The target is a DUF7768 domain-containing protein: MKLVYTAISKKLFYFKMHISKFVLEKDCIPLNPYMLWEYFMLDTIERDKIREANNTLVEKADELWVFGEVSDGVLAEIKLAKERQKPIKYFAVVDSKEIKEISKDEIEFEKELENTSKDEL

The starting design is a 71-residue helical minibinder: SEGLTIEDLKALVVEYFLQVGRVMARNSSPNFFEFAESEEGKNILKNFADNLTEFELRRYVREFEIFKARQ

Backbone model:
């Protein structure tokens, strides 16, 4: 089974278990940072340490799958995956229930990245 | 969680994610809280809770009880 890092918008934190289920149903192993660290560890461990751990997971994964809007953190993970020549897929969550694969041209950026070109993807 | 209606459980799940969002914002990760507090985010969380089974609702309510005990 392929190892898949799930790059997830913080807005989709509530949907983390459904995202991991979706990846497993596609016969892939989900590396989901929100399932690994939970909010408790995110509150009690330095942010840079968590980011270093997530970057290591991206490097060890076979693929990167992006869920929801792209934040600065998710964009950094996409850039790392491109640098490591890893396949990247993009997904939208519809009605807080369904996950659909989309093209990178359909991806939306979070507010703080409104001026970022889709060529960055 | 005994004696709570399904609608009570849904409301608790939404409140759980709002309070988790506050913790994430405190640790310089404000995006989920800003979303969850917005009218759009509240509606999305309500719709998410509406799609859960009673078992899943009660699981999240248990997670909320654990969250409150950690605070």
């Amino acid at each position: 089974m392929k190892l898949v890092y799930t790059a997830i918008s913080k807005k989709l934190f509530y949907f983390k278990m459904h995202i991991s289920k979706f990846v497993l149903e596609k016969d892939c192993i989900p590396l989901n940072p929100y399932m690994l660290w939970e909010y408790f560890m995110l509150d009690t461990i330095e942010r840079d340490k968590i980011r270093e751990a997530n970057n290591t997971l991206v490097e060890k994964a076979d693929e990167l799958w992006v869920f929801g809007e792209v934040s600065d953190g998710v964009l950094a993970e996409i850039k790392l995956a491109k640098e490591r020549q890893k396949p990247i897929k993009y997904f939208a969550v519809v009605d807080s229930k369904e996950i659909k694969e989309i093209s990178k041209d359909e991806i939306e950026f979070e507010k703080e990245l409104e001026n970022t070109s889709k060529d960055e993807l | 969680s005994e004696g709570l209606t399904i609608e009570d459980l849904k409301a608790l799940v939404v409140e759980y994610f709002l309070q988790v969002g506050r913790v994430m914002a405190r640790n310089s990760s404000p995006n989920f809280f800003e979303f969850a507090e917005s009218e759009e985010g509240k509606n999305i969380l309500k719709n998410f809770a509406d799609n859960l089974t009673e078992f899943e609702l009660r699981r999240y309510v248990r997670e909320f009880e654990i969250f409150k005990a950690r605070q």

The site on the target includes a loop carrying Lys10, Lys11, Phe13, Tyr14 and Phe15, followed by Met17 and His18 in a helix. Other helical residues, among them Tyr39, Leu42, Asp43 and Arg47, extend this surface, while the stretches from Asp95 to Lys97 and from Glu110 to Glu112 add polar and charged groups.

All the structures and outcomes here come from predictions, with nothing measured. Each mutation is made in the binder and compared with the working design, the best so far, which at first is the starting sequence.

## Design 1: V20N

Val20, in the binder's first helix, rests against the target's Phe13 and Tyr39. Swapping it for asparagine leaves predicted binding about the same, and the mutation is not kept. Asn20 holds on to Phe13 but loses Tyr39, which suggests that this contact with Tyr39 adds little.

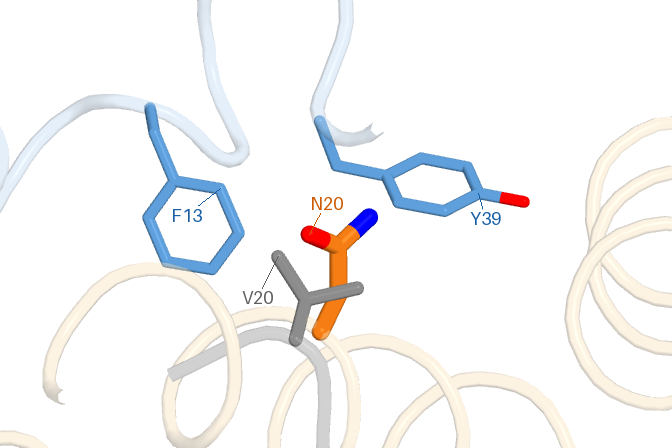
V20N beside target Phe13 and Tyr39, with the old side chain in gray, the new one in orange and target residues in blue. In every panel, a dashed line is a polar contact in that particular model; only those that persist from model to model count as bonds in the text.

## Design 2: V20M

The same valine, against target Phe13 and Tyr39, now becomes a longer, flexible methionine. The design ranks about level, so valine stays. Met20 touches both rings, while binder Arg59 slips away from target Met17. The extra hydrophobic bulk seems to find nothing more to do.

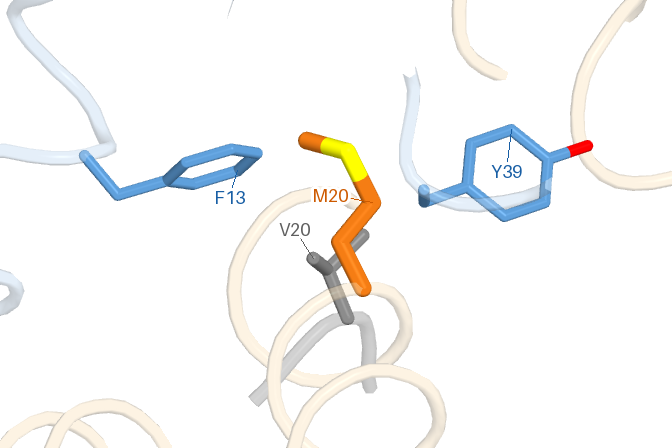
V20M with target Phe13 and Tyr39.

## Design 3: F48I

Phe48, in the binder's third helix, sits against the target's Tyr14, Phe15 and His18. Isoleucine in its place is predicted to diminish binding sharply and is dropped. The model cannot place this binder with confidence, so its contacts are unknown. A short, branched side chain is probably a poor substitute for a broad ring among these aromatic neighbors.

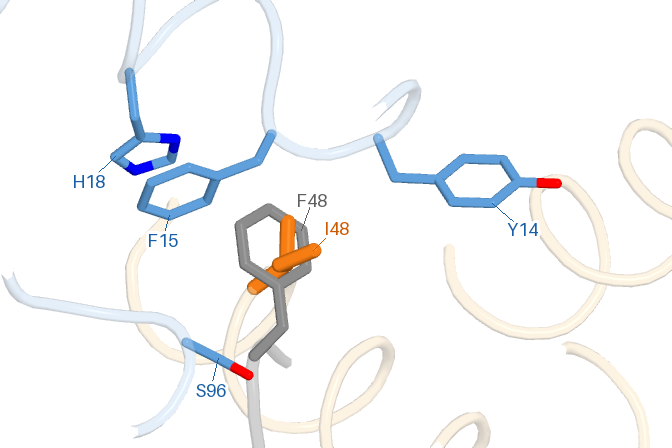
F48I with target Tyr14, Phe15, His18 and Ser96.

## Design 4: Y16T

Tyr16, in the binder's first helix, only grazes target Tyr39. With threonine there, the design comes out behind in the prediction, and tyrosine is retained. No reliable bound structure emerges, and so faint a contact does not explain the loss. Tyrosine may help support the binder's own fold.

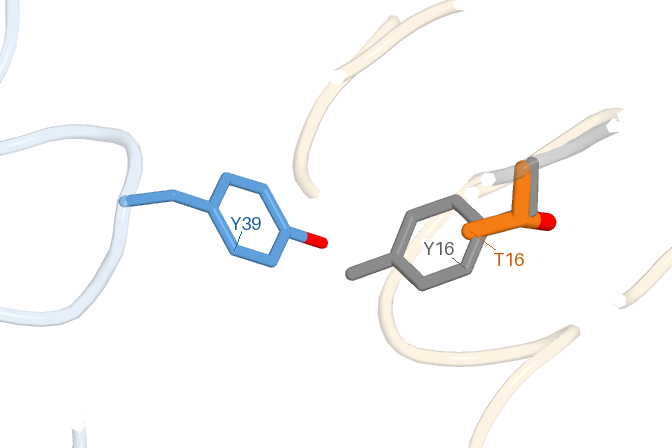
Y16T with target Tyr39.

## Design 5: R26A

Arg26, in the binder's first helix, forms a salt bridge with target Asp43. Cutting it back to alanine makes little difference to the ranking, and the working design stands. Ala26 has no lasting contact, and binder Arg70 also loses its bridge to target Glu38, though the backbone of binder Ser28 gains a hydrogen bond to target Arg47. The bridges may be worth little because water competes for exposed charges.

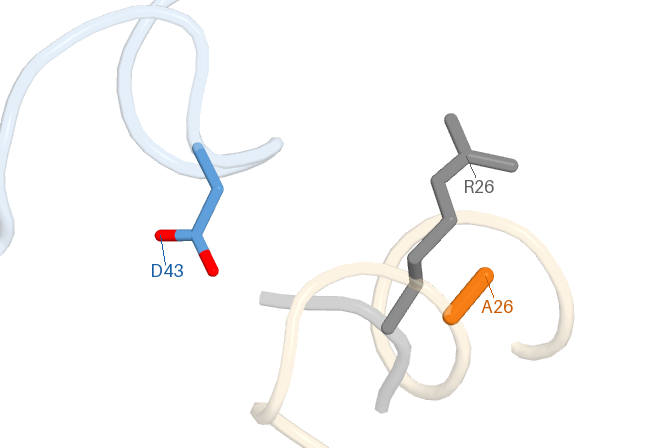
R26A with target Asp43.

## Design 6: K46E

This mutation reverses the charge of Lys46, a residue in the binder's third helix with no consistent target contact. Predicted binding is essentially unchanged, and lysine stays. Glu46 finds no partner either, so its charge probably goes unnoticed by the target. Elsewhere, binder Arg59 loses contact with target Met17.

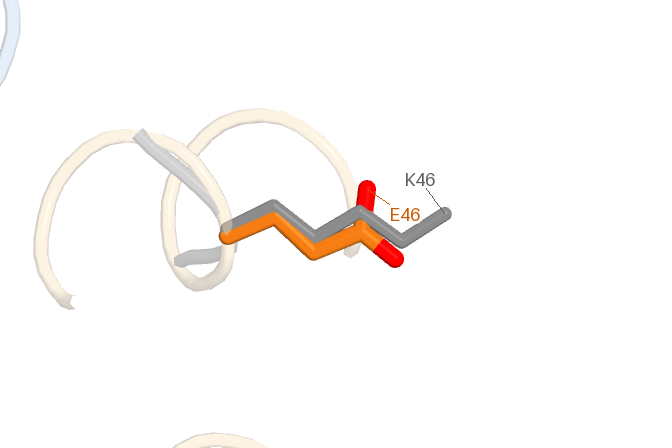
K46E, with no target residue near enough to draw.

## Design 7: R59A

Arg59, in the binder's fourth helix, leans on target Met17. The alanine version is about as likely to bind, by the model, and is not carried forward. The Met17 contact disappears, as does the salt bridge from binder Arg70 to target Glu38. Binder Tyr60 still covers Met17, which may make the arginine dispensable.

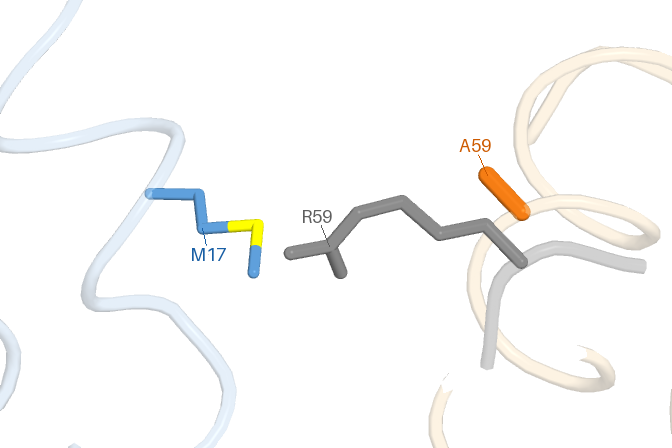
R59A with target Met17.

## Design 8: S29Q

Ser29 lies in the loop after the binder's first helix and brushes target Lys10. Glutamine here comes out roughly even in the prediction, so serine remains. Gln29 skims target Lys10 and Leu42, apparently too lightly to matter, and binder Arg59 again parts from target Met17.

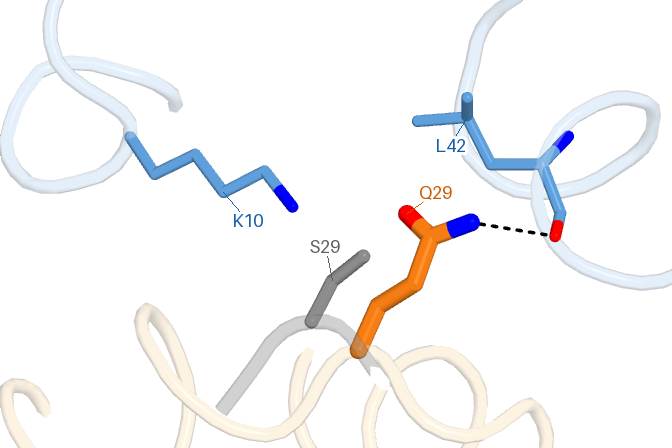
S29Q with target Lys10 and Leu42.

## Design 9: V20T

Binder Val20, next to target Phe13 and Tyr39, becomes threonine, which has a similar shape but carries a hydroxyl. The ranking hardly moves, and valine is kept. Thr20 retains Tyr39 and gives up Phe13. With asparagine, methionine and threonine all tolerated, this position appears undemanding in both size and polarity.

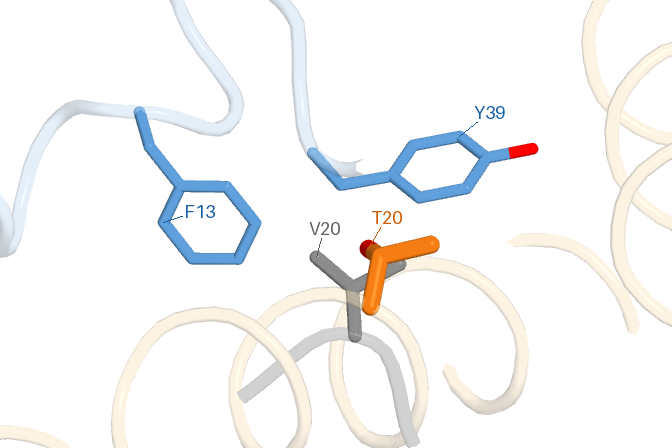
V20T with target Phe13 and Tyr39.

## Design 10: S28A

Ser28, another binder loop residue, makes glancing contact with target Arg47. Removing its hydroxyl is predicted neither to boost nor to diminish binding, and the working design stays as it is. Ala28 instead just reaches target Lys10. Binder Asn27, Phe32 and Arg70 lose contacts with target Asp43, Phe13 and Glu38, respectively, so the interface seems able to absorb some rearrangement.

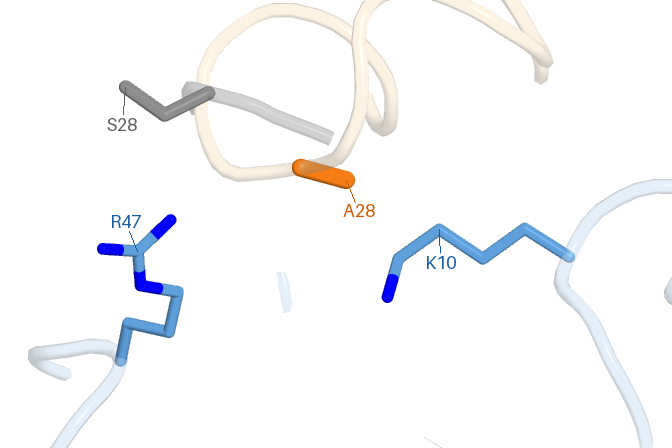
S28A with target Lys10 and Arg47.

## Design 11: F48L

Leucine now replaces binder Phe48, the ring that meets target Tyr14, Phe15 and His18. This design ranks lower and is set aside. Its bound arrangement is too uncertain to read contacts from. Leucine is hydrophobic, like isoleucine, so the likely message is that the position also needs the size or flat face of a ring.

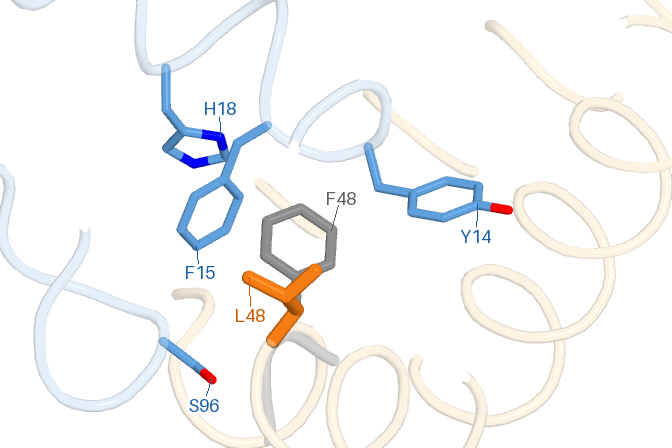
F48L with target Tyr14, Phe15, His18 and Ser96.

## Design 12: F32H

Phe32, in the binder's second helix, lies against the target's Lys10, Lys11, Phe13 and Tyr14. Histidine is predicted to improve binding, and F32H enters the working design.

His32 keeps the lysine contacts and trades those with the aromatic residues for a hydrogen bond to target Glu110. The backbone of binder Met24 also gains a hydrogen bond to target Lys10, while binder Asn27 and Arg70 lose touch with target Asp43 and Glu38. A polar ring may suit these charged surroundings, at least in this version of the binder.

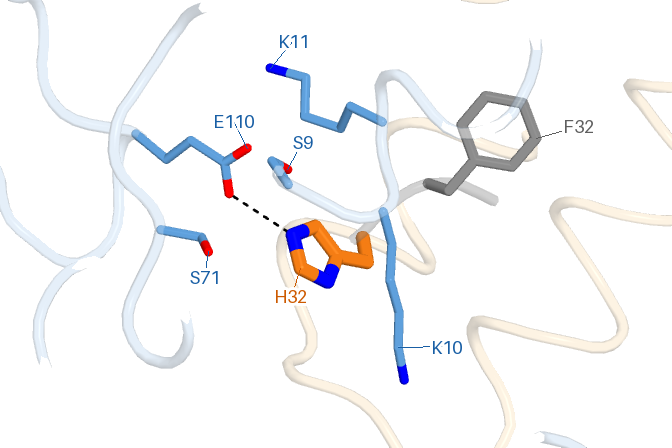
F32H, with the old binder laid onto the new pose, near target Ser9, Lys10, Lys11, Ser71 and Glu110.

## Design 13: G41F

Gly41, in the binder's third helix, has no side chain and no stable contact with the target. With phenylalanine there, the design comes out far ahead in the prediction. The working design now carries F32H+G41F.

Phe41 settles against target Phe13 and Tyr14, the rings that His32 does not reach. Elsewhere, the backbone of binder Arg26 gains a hydrogen bond to target Arg47, and binder Val23 and Met24 stop packing against target Asp43 and Lys10. The gain most likely comes from burying aromatic surface that glycine leaves uncovered. Replacing a flexible glycine may also steady the helix.

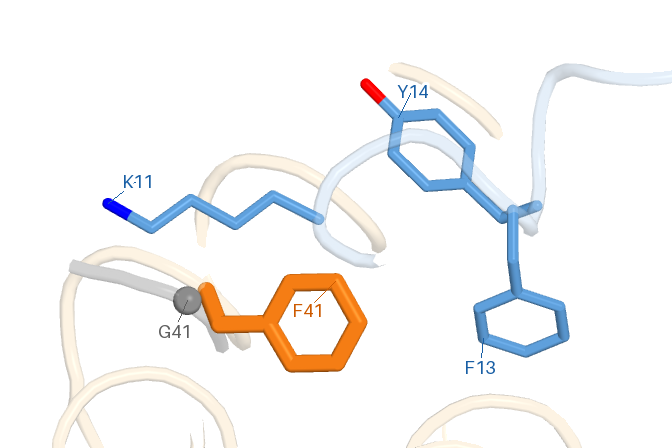
G41F with target Lys11, Phe13 and Tyr14.

## Design 14: N31D

Asn31, in the binder's second helix, hydrogen bonds to target Glu110 and lies against target Glu112, to which its backbone also bonds. Aspartate ranks about the same and is not adopted. Asp31 forms a salt bridge with target Lys11 but brings its negative charge close to Glu110, and binder Met24 loses target Leu42. The new attraction plausibly offsets the repulsion and lost bonds.

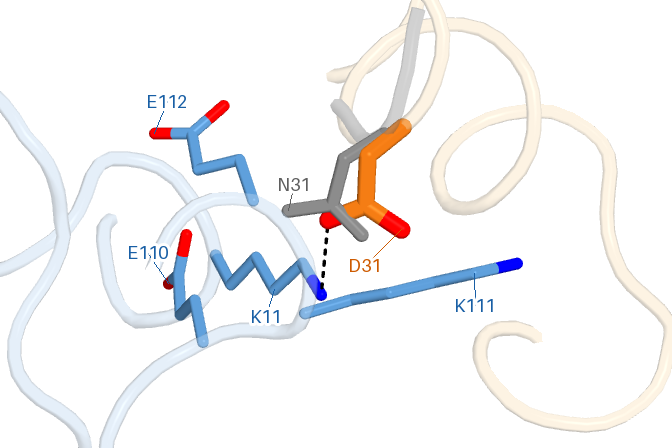
N31D with target Lys11, Glu110, Lys111 and Glu112.

## Design 15: F48A

In the working design, binder Phe48 touches target Ser96 as well as Tyr14, Phe15 and His18. Trimming it to alanine makes the design far less likely to bind, by the model, so the ring stays. Ala48 reaches only Tyr14, probably leaving a gap beside the others. Binder His32 also loses target Lys10, and a new hydrogen bond from binder Asn51 to the backbone of Ser96 does not appear to compensate.

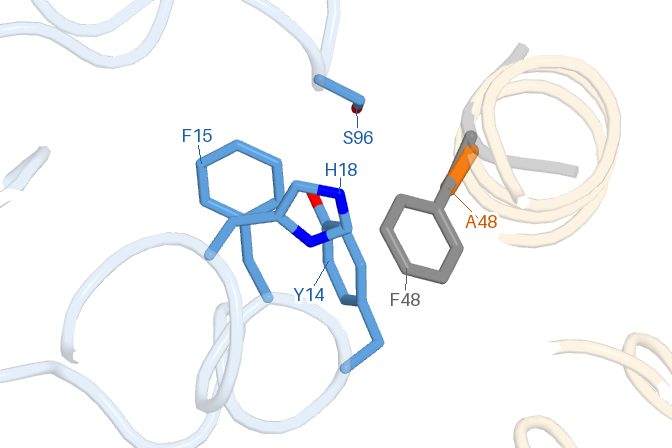
F48A with target Tyr14, Phe15, His18 and Ser96.

## Design 16: F48M

Methionine takes the place of binder Phe48 among target Tyr14, Phe15, His18 and Ser96. The mutation is predicted to impair binding severely and is discarded. Despite its length, Met48 touches only Tyr14, and binder Asn51 comes away from target Lys97. Along with isoleucine, leucine and alanine, it points to a need for a broad, rigid ring that spans this patch.

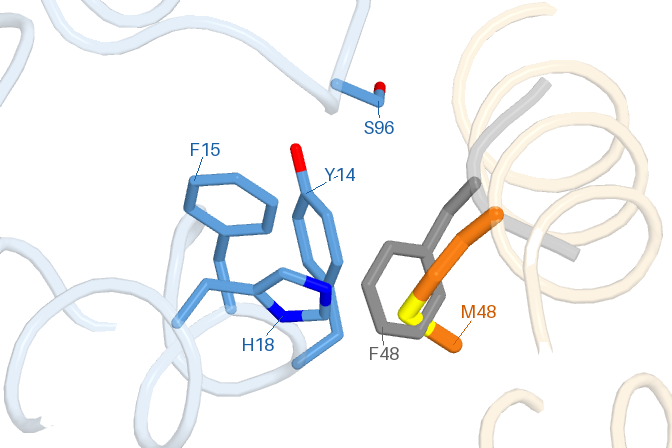
F48M with target Tyr14, Phe15, His18 and Ser96.

## Design 17: R59Y

Binder Arg59, resting on target Met17, becomes tyrosine. The prediction is close to a tie, and arginine remains. Tyr59 makes the same contact with Met17. Since neither alanine nor an aromatic ring shifts the ranking, this position probably contributes little.

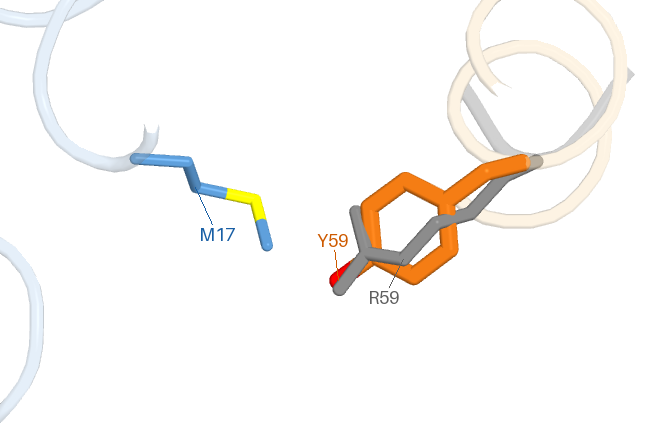
R59Y with target Met17.

## Design 18: H32F

Binder His32, which touches target Lys10 and Lys11 and hydrogen bonds to Glu110, returns to phenylalanine, this time with Phe41 present. The change is predicted to boost binding and is kept, leaving G41F as the working design's only mutation.

Phe32 gives up the hydrogen bond, keeps both lysines and adds target Phe13. Binder Met24 moves from target Tyr34 to Lys10, binder Asn27 gains a hydrogen bond to target Asp43, and the backbone of binder Arg26 loses its bond to target Arg47. The preference at position 32 thus seems to depend on position 41: histidine ranks higher alongside glycine, and phenylalanine alongside Phe41. Perhaps the two phenylalanines form a continuous hydrophobic surface over target Phe13.

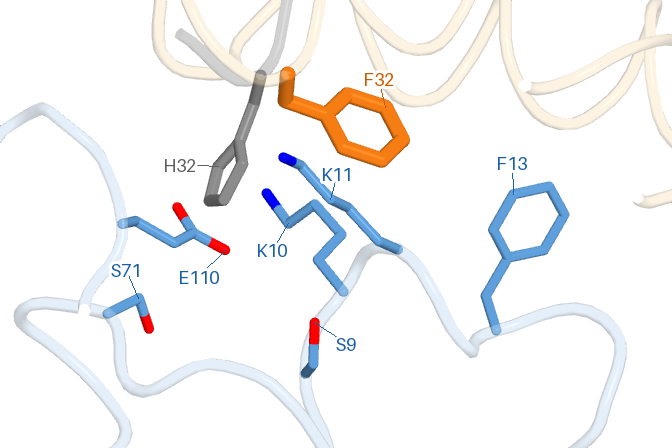
H32F with target Ser9, Lys10, Lys11, Phe13, Ser71 and Glu110.

## Design 19: F41W

Binder Phe41, lying against target Phe13 and Tyr14, is enlarged to tryptophan. The design ranks far lower, and phenylalanine is retained.

Trp41 touches the same target residues, so its own contacts do not explain the drop. Farther away, binder Val23 and Arg70 lose target Leu42 and Tyr39, and the salt bridge from binder Glu34 to target Lys111 breaks, although binder Val20 regains Tyr39. The larger ring may fit poorly and nudge the rest of the binder out of place.

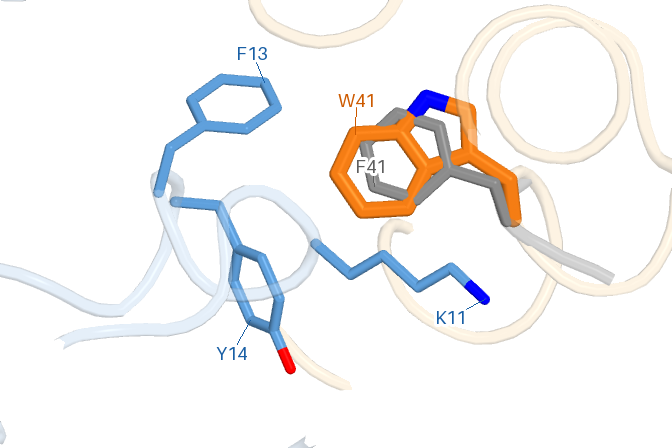
F41W with target Lys11, Phe13 and Tyr14.

## What this target wants

The best design overall is design 18, which differs from the start only by G41F and ranks far higher in the prediction: SEGLTIEDLKALVVEYFLQVGRVMARNSSPNFFEFAESEEFKNILKNFADNLTEFELRRYVREFEIFKARQ

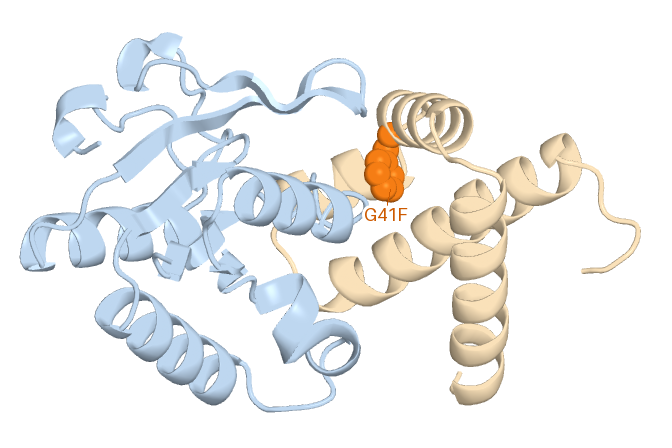
The final complex, with the target in pale blue, the binder in pale orange and the G41F side chain as orange spheres.

The predictions favor a binder that covers the target's aromatic loop with well-fitted rings. Binder positions 41 and 48, both in the third helix, matter most among those tested. Phe41 meets target Phe13 and Tyr14, and both glycine and tryptophan rank far below it. Phe48 spans target Tyr14, Phe15 and His18, and every nonaromatic replacement tried is predicted to impair binding. Binder Phe17, Met24, Ile44 and Leu45 also contact this loop, though their importance is untested.

With Phe41 in place, the model prefers phenylalanine to histidine at binder position 32, a choice worth rechecking whenever nearby residues change. It also favors tyrosine over threonine at position 16, despite that residue's slight contact. The substitutions tried at binder positions 20, 26, 28, 29, 31, 46 and 59 make little difference, even when they add or remove a salt bridge. Overall, the predictions favor phenylalanine at 32, 41 and 48, and weigh against losing the ring at 16 or 48 or enlarging the one at 41.